# Minibinder variants against a bacterial HD phosphohydrolase-like protein

The target was a bacterial HD phosphohydrolase-like protein.

Target sequence: MTPGDVLARAGRLFAERGGAEYHGEAVTQLEHALQCAALAERDGRPAAWVVAALLHDVGHLLHGHGEAHLADGIDDDHEELGARFLARAFGPAVTEPIRMHVPAKRYLCAARAGYREGLSPASVRSLELQGGPMTAAEAAAFEAHPHFAAAVQLREYDDRAKVVGLATPPFDHFLTYLERCLRADRSA

Starting binder: MTKREREISDDLRKLRLKILMFTEDVDYYLKNKGKLSKKGRKRMRKFALRKLKSIKEDSDKIYKKFG

This is the structural model for those sequences.
């Protein structure tokens, strides 16, 4: 698949399956994705951060639909599956924050006073399944990653992108950012 | 290139992506509609047609800028 084919497949997954419930929250997967991207855009973040926010949960749309083979992965956690699927279309500035956004919750529980107390019930349940707050050694390793700041910011948007009935730009609004981040097509 | 010419070039690149995404949606629908639920078929047609309308609008805008 070319980079453009991967992007087109991601767009189809959101069009076909984006109406699914987001983790017991009152918003859909598509609504959640659009709210994340809109927050990044509002704050004037780099294009790669906007794209990562838009696409970060694509892995949920790959599960149980025969699309997992497109990431060449075992049935992994959604952030790993999504990052592998997107890697042909986008570089590490997009894929690494996506891969890291789930561990970022564990990081913030350990490193930010009050963060754990603010989590929704769904987020608390997922935290427990993912291994709880990071240890000091895990947190130090996480902080050392080149994409640490992007991953933490994405996690913060992810936590906030659960507002019922919030108006957002549609998916195609973000094509400007997607085009800027898309890898060059080598097959031509 | 002038600013206007860069804008046209940017618009063309975005239009190419919309066409690619539209093509993916329609190809998937045509190959799989017998396996999709009635609700799924309706949703896929709706999104595909919305994207086609957007492509038409973008084409018109580029025509005005380039013509």
């Amino acid at each position: 698949m070319t980079p453009g084919d991967v992007l087109a497949r991601a767009g189809r997954l959101f069009a076909e399956r984006g109406g699914a419930e987001y983790h017991g929250e009152a918003v859909t997967q598509l609504e959640h994705a659009l709210q994340c991207a809109a927050l990044a855009e509002r704050d004037g973040r780099p294009a790669a951060w906007v794209v990562a926010a838009l696409l970060h949960d694509v892995g949920h749309l790959l599960h149980g639909h025969g699309e997992a083979h497109l990431a060449d992965g075992i049935d992994d956690d959604h952030e790993e599956l999504g990052a592998r699927f997107l890697a042909r279309a986008f570089g590490p500035a997009v894929t690494e924050p996506i891969r890291m956004h789930v561990p970022a919750k564990r990081y913030l529980c350990a490193a930010r006073a009050g963060y754990r107390e603010g989590l929704s019930p769904a987020s608390v349940r997922s935290l427990e399944l993912q291994g709880g707050p990071m240890t000091a050694a895990e947190a130090a390793a996480f902080e050392a990653h080149p994409h640490f700041a992007a991953a933490v910011q994405l996690r913060e948007y992810d936590d906030r992108a659960k507002v019922v009935g919030l108006a957002t730009p549609p998916f195609d609004h973000f094509l400007t950012y997607l085009e800027r981040c898309l890898r060059a097509d080598r097959s031509a | 290139m002038t600013k206007r010419e860069r804008e046209i070039s940017d618009d063309l690149r975005k239009l190419r992506l919309k066409i690619l995404m539209f093509t993916e949606d329609v190809d998937y629908y045509l190959k799989n509609k017998g396996k999709l639920s009635k609700k799924g078929r309706k949703r896929m047609r709706k999104f595909a047609l919305r994207k086609l309308k957007s492509i038409k609008e973008d084409s018109d805008k580029i025509y005005k800028k380039f013509g």

All structures and outcomes here were predicted computationally, and none came from an assay.

Step 1. The binder received E24D in helix 1, L36G in the loop and F47Q in helix 2. E24 had touched target A8 and F47 target A15, while L36 had no stable partner. The mutant was predicted to bind less avidly than the parent sequence, the best design so far, and was dropped. It could not be docked reliably, leaving the cause unclear.

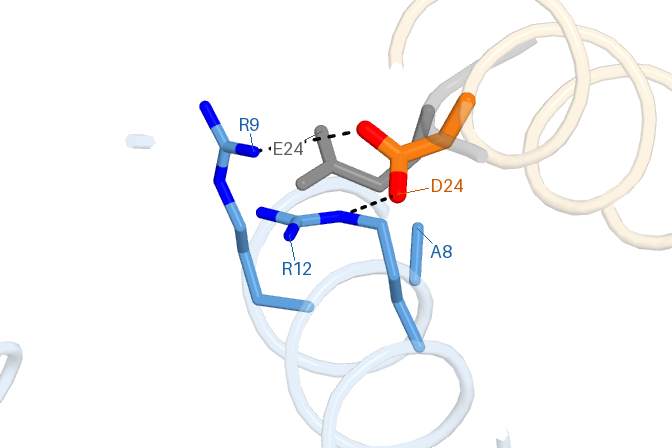
E24D beside target A8, R9 and R12, with the old side chain gray, the new one orange and target residues blue. Dashes in these pictures mark polar contacts in a single prediction; the discussion ignores those that don't recur across predictions.

Step 2. K14Y was paired with E24D in helix 1, where K14 had rested on target T176 and E24 on target A8. Compared with the parent sequence, this binder showed a loss of predicted affinity and was set aside. Its placement was uncertain. The shorter aspartate, shared with step 1, was a possible cause but was never tested alone.

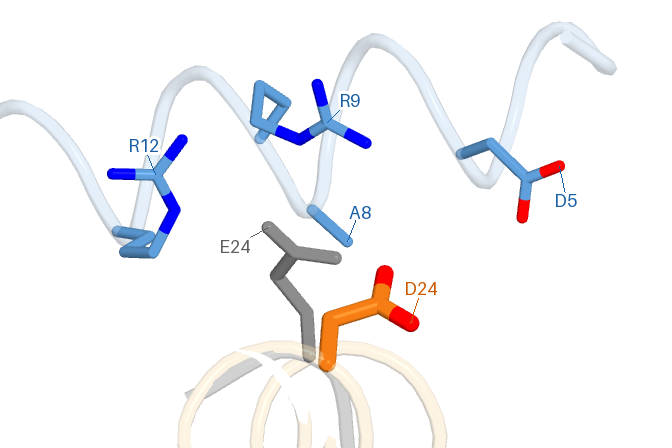
E24D laid onto the earlier design's pose, near target D5, A8, R9 and R12.

Step 3. R43D reversed the charge of a helix 2 residue that had grazed target E16. Modeling suggested that the binder gained affinity, and the mutation was kept. D43 made no lasting contact, although binder F47 now reached target R12. The effect may have been indirect, as the contacts gave no clear explanation.

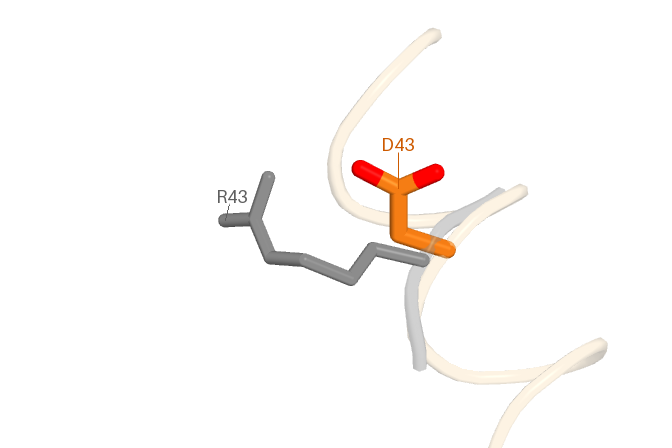
R43D with the old binder laid onto the new pose and no target residue close enough to draw.

Step 4. K14V and D25V in helix 1 came with G40Q in helix 2. In the parent sequence, K14 touched target L175, D25 formed a salt bridge with target R12, and G40 had no partner. The predicted result was a large improvement, and all three were carried forward. In a shifted pose, V14 met target T176 and E179, V25 met target R12 and A15, and Q40 met target E16. Binder L17 traded target L178 for L182, and binder M21 added target G11 and F171. Better nonpolar packing may have outweighed the salt bridges lost by binder R16, K18 and D25, though no single mutation could be credited.

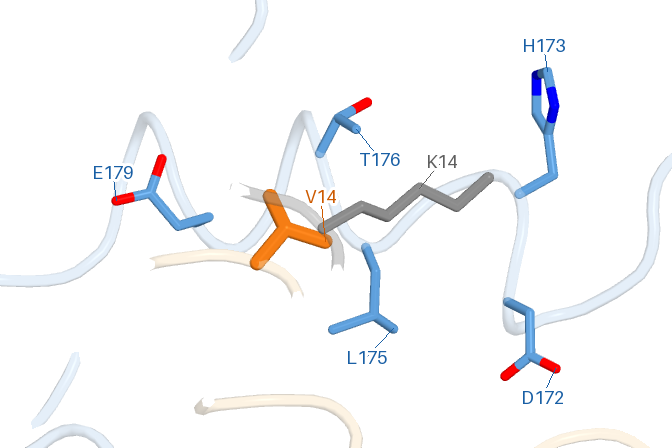
K14V beside target D172, H173, L175, T176 and E179.

Step 5. Y28R in helix 1 was combined with M44H in helix 2. Y28 had lain against target R12 and hydrogen-bonded to target E16, while M44 had covered target R12, A15 and E16. With these mutations, the complex was expected to be much less stable, and neither was kept. No dependable pose emerged. More polar side chains may have packed poorly on this target helix.

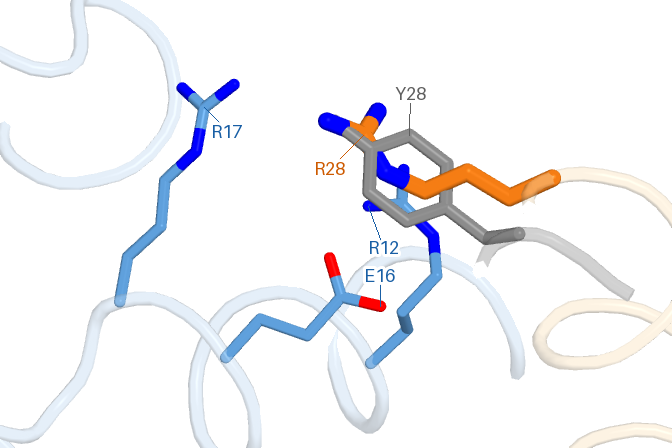
Y28R beside target R12, E16 and R17.

Step 6. R13Y in helix 1 accompanied M44Y and R50E in helix 2. R13 had formed a salt bridge with target E179, M44 had sat around target A15, and R50 had touched target P170. The prediction was that this binder might well bind far less avidly, so the parent sequence stayed. Its position was unresolved, but losing the charge pair or crowding position 44 could have contributed.

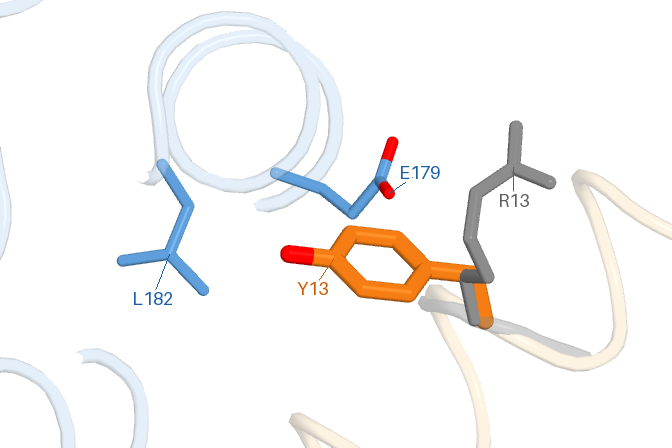
R13Y laid onto the earlier design's pose, near target E179 and L182.

Step 7. Y28D and R50S replaced the ring on target R12 and E16 and the arginine on target P170. The mutant was predicted to bind much less avidly than the parent sequence and was discarded. D28 formed a salt bridge with target R12 but sat near the negative target E16, and S50 only brushed target D172. Binder M44 lost target R12. Repulsion and reduced packing probably outweighed new contacts from binder K39 to target G19 and binder S54 to target D172.

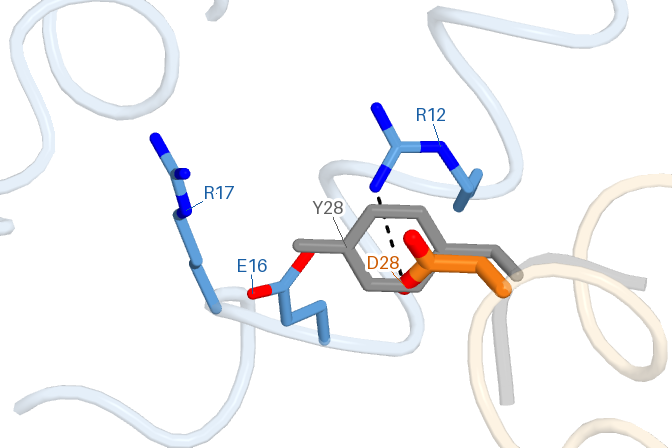
Y28D beside target R12, E16 and R17.

Step 8. L20Y in helix 1 was made with Q40K in helix 2. L20 had fitted against target G4 and A8, and Q40 against target E16. Relative to the parent sequence, the binder showed a large loss of computed affinity and was not retained. Modeling found no reliable arrangement. Tyrosine may have been too bulky where small target residues let the helices approach closely.

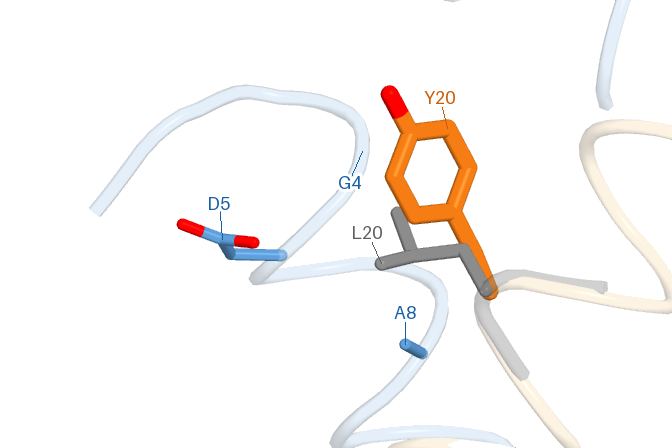
L20Y beside target G4, D5 and A8.

Step 9. V14N altered the helix 1 valine lying on target T176 and E179. Modeling suggested that the binder lost affinity, so valine stayed. N14 only skimmed target L175, T176 and E179. This single mutation suggested that a nonpolar side chain suited the carbon-rich parts of those residues better than a similarly sized amide.

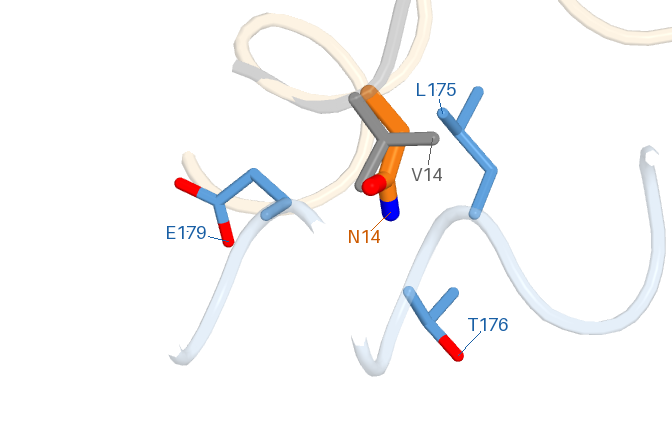
V14N beside target L175, T176 and E179.

Step 10. R13H, M21I and V25W all fell in helix 1. R13 had paired with target E179, M21 had touched target L7, A8, G11 and F171, and V25 had touched target R12 and A15. The computed outcome was a major setback, and the parent sequence stood. The binder moved elsewhere, with H13 on target M1, I21 on target D77, E80, L81 and R84, and W25 without a consistent partner. The lost salt bridge or the bulky tryptophan may have disfavored the original site.

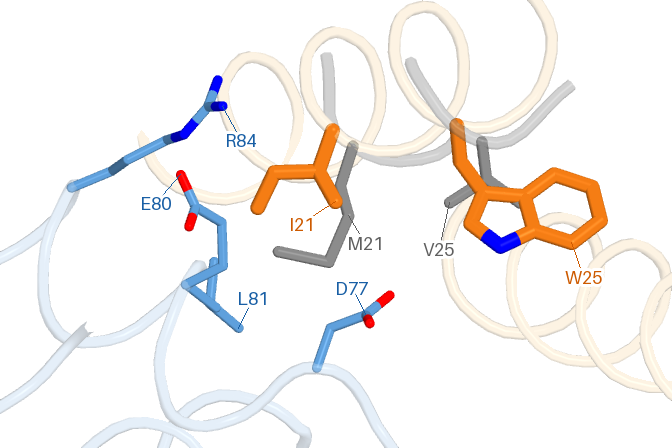
M21I and V25W with the old binder laid onto the new pose, near target D77, E80, L81 and R84.

Step 11. M21V in helix 1 was paired with K51L in helix 2. M21 had spanned target L7, A8, G11 and F171, and K51 had formed a salt bridge with target D172. Once the binder acquired both, the complex was expected to be more stable, and this became the parent sequence. V21 touched only target A8, and L51 lay against target D172. Binder R50 took over the salt bridge, and binder F47 left target G11 and reached target F14 and L30, while binder M44 lost target R12. Better seating of helix 2 could explain the gain, though neither mutation was isolated.

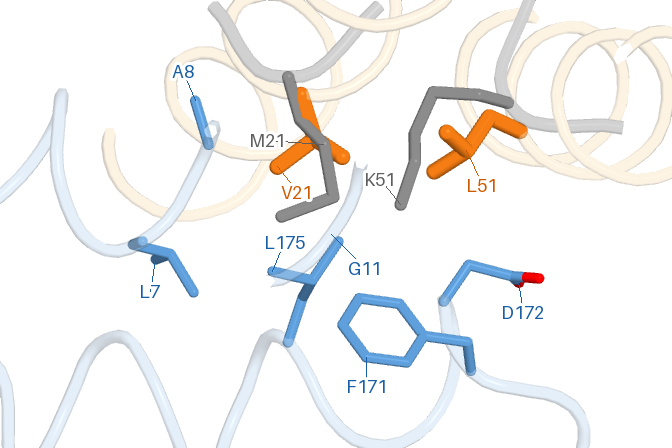
M21V and K51L beside target L7, A8, G11, F171, D172 and L175.

Step 12. V21M, Y28F and R50S were made together. V21 had touched target A8, Y28 target R12 and E16, and R50 target P170 and D172. By prediction, the binder might well bind about as before, so the parent sequence was unchanged. M21 spread over target L7, A8, G11, F171 and L175. F28 kept its packing without the hydrogen bond, and S50 hydrogen-bonded to target D172 in place of the salt bridge. Gains and losses may have canceled.

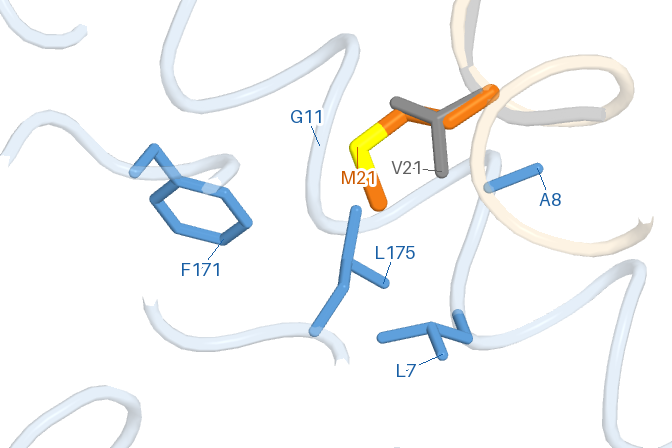
V21M beside target L7, A8, G11, F171 and L175.

Step 13. Y28F was combined with F47W. Y28 had hydrogen-bonded to target E16, and F47 had nestled among target F14, A15, L30 and F171. The mutant was predicted to bind less avidly than the parent sequence and was dropped. W47 kept those partners and added target G11, F28 lacked the hydrogen bond, and binder L36 lost target E16. Since Y28F had appeared in a neutral variant, an oversized tryptophan was a plausible but unproven cause.

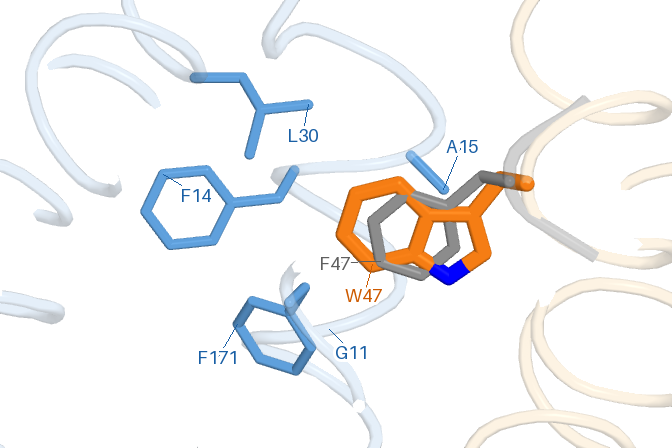
F47W beside target G11, F14, A15, L30 and F171.

Step 14. Y28R came with F47V and S54T in helix 2. Y28 had lain on target R12 and E16, F47 had covered the patch around target F14, and S54 had hydrogen-bonded to target D172. Against the parent sequence, the binder showed a loss of modeled affinity and was set aside. R28 paired with target E16 but neared the positive target R12 and R17. V47 reached only target A15, T54 grazed target D172, and binder L51 lost that residue. Reduced packing and charge repulsion probably both contributed.

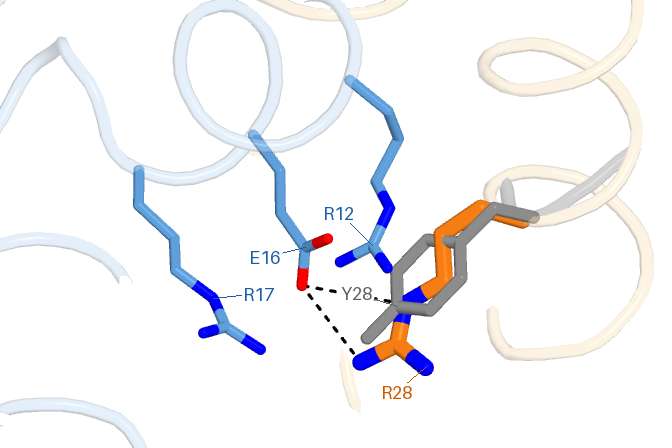
Y28R beside target R12, E16 and R17.

Step 15. L17V shortened a helix 1 residue that had touched target L7, E179 and L182. Modeling suggested that the binder roughly retained its affinity, and leucine stayed. V17 still met target L7 and E179, while binder V21 gained target L175 and binder V14 lost target E179. Local repacking apparently accommodated the smaller side chain.

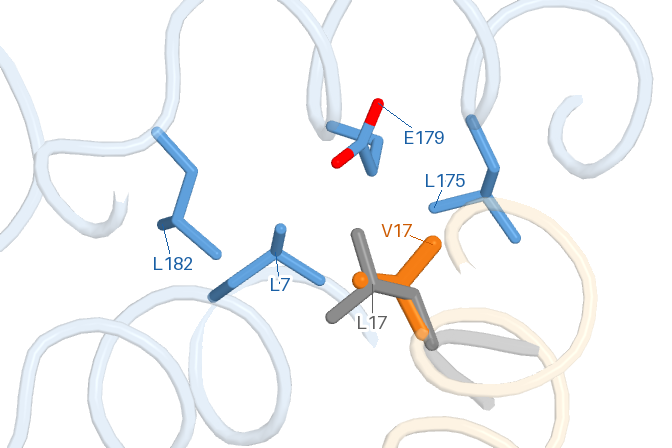
L17V beside target L7, L175, E179 and L182.

Step 16. E24Y, L36Q and M44Y affected both helices and the loop. E24 had touched target A8 and R12, L36 target E16, and M44 target A15 and E16. With these mutations, the complex was expected to be far less stable, and none was kept. No trustworthy pose was obtained. The added rings may have crowded the target helix, which would fit the result with M44Y in step 6.

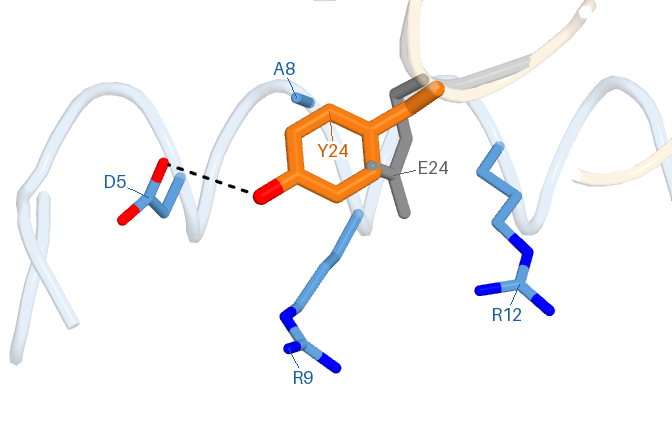
E24Y beside target D5, A8, R9 and R12.

The best design overall came from step 11 and was predicted to bind far better than the start. It carried K14V, M21V, D25V, G40Q, R43D and K51L.

Final binder: MTKREREISDDLRVLRLKILVFTEVVDYYLKNKGKLSKKQRKDMRKFALRLLKSIKEDSDKIYKKFG

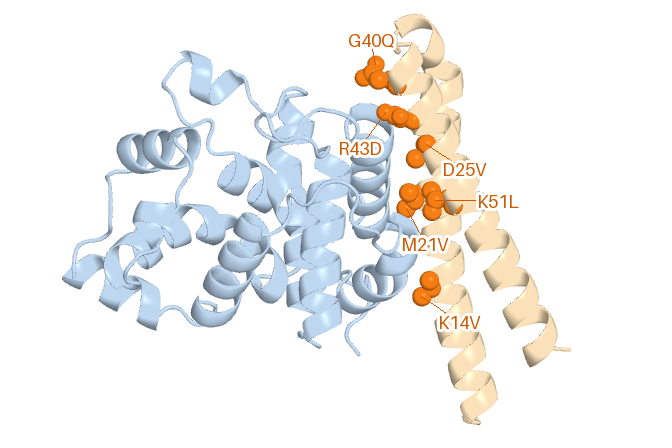
The final complex, with the target pale blue, the binder pale orange and side chains that differ from the start as orange spheres.

The predictions favored compact nonpolar side chains along binder helix 1: valine at 14 near target L175 and T176, leucine or valine at 17 on target L7, leucine at 20 and valine or methionine at 21 on target A8, and valine at 25 by target A15. They also favored an uncharged aromatic ring at 28 across target R12 and E16, methionine at 44, and phenylalanine at 47 against target F14, L30 and F171. In the best model, binder R13 paired with target E179, while binder R50, L51 and S54 surrounded target D172. Aspartate was preferred to arginine at binder position 43, without a clear contact.

The predictions disfavored asparagine at binder position 14. They also disfavored variants with a charge at 28, aromatic rings at 13, 14, 20, 24, 25 or 44, aspartate at 24, or any tested replacement of F47, although those mutations were only tried in combination.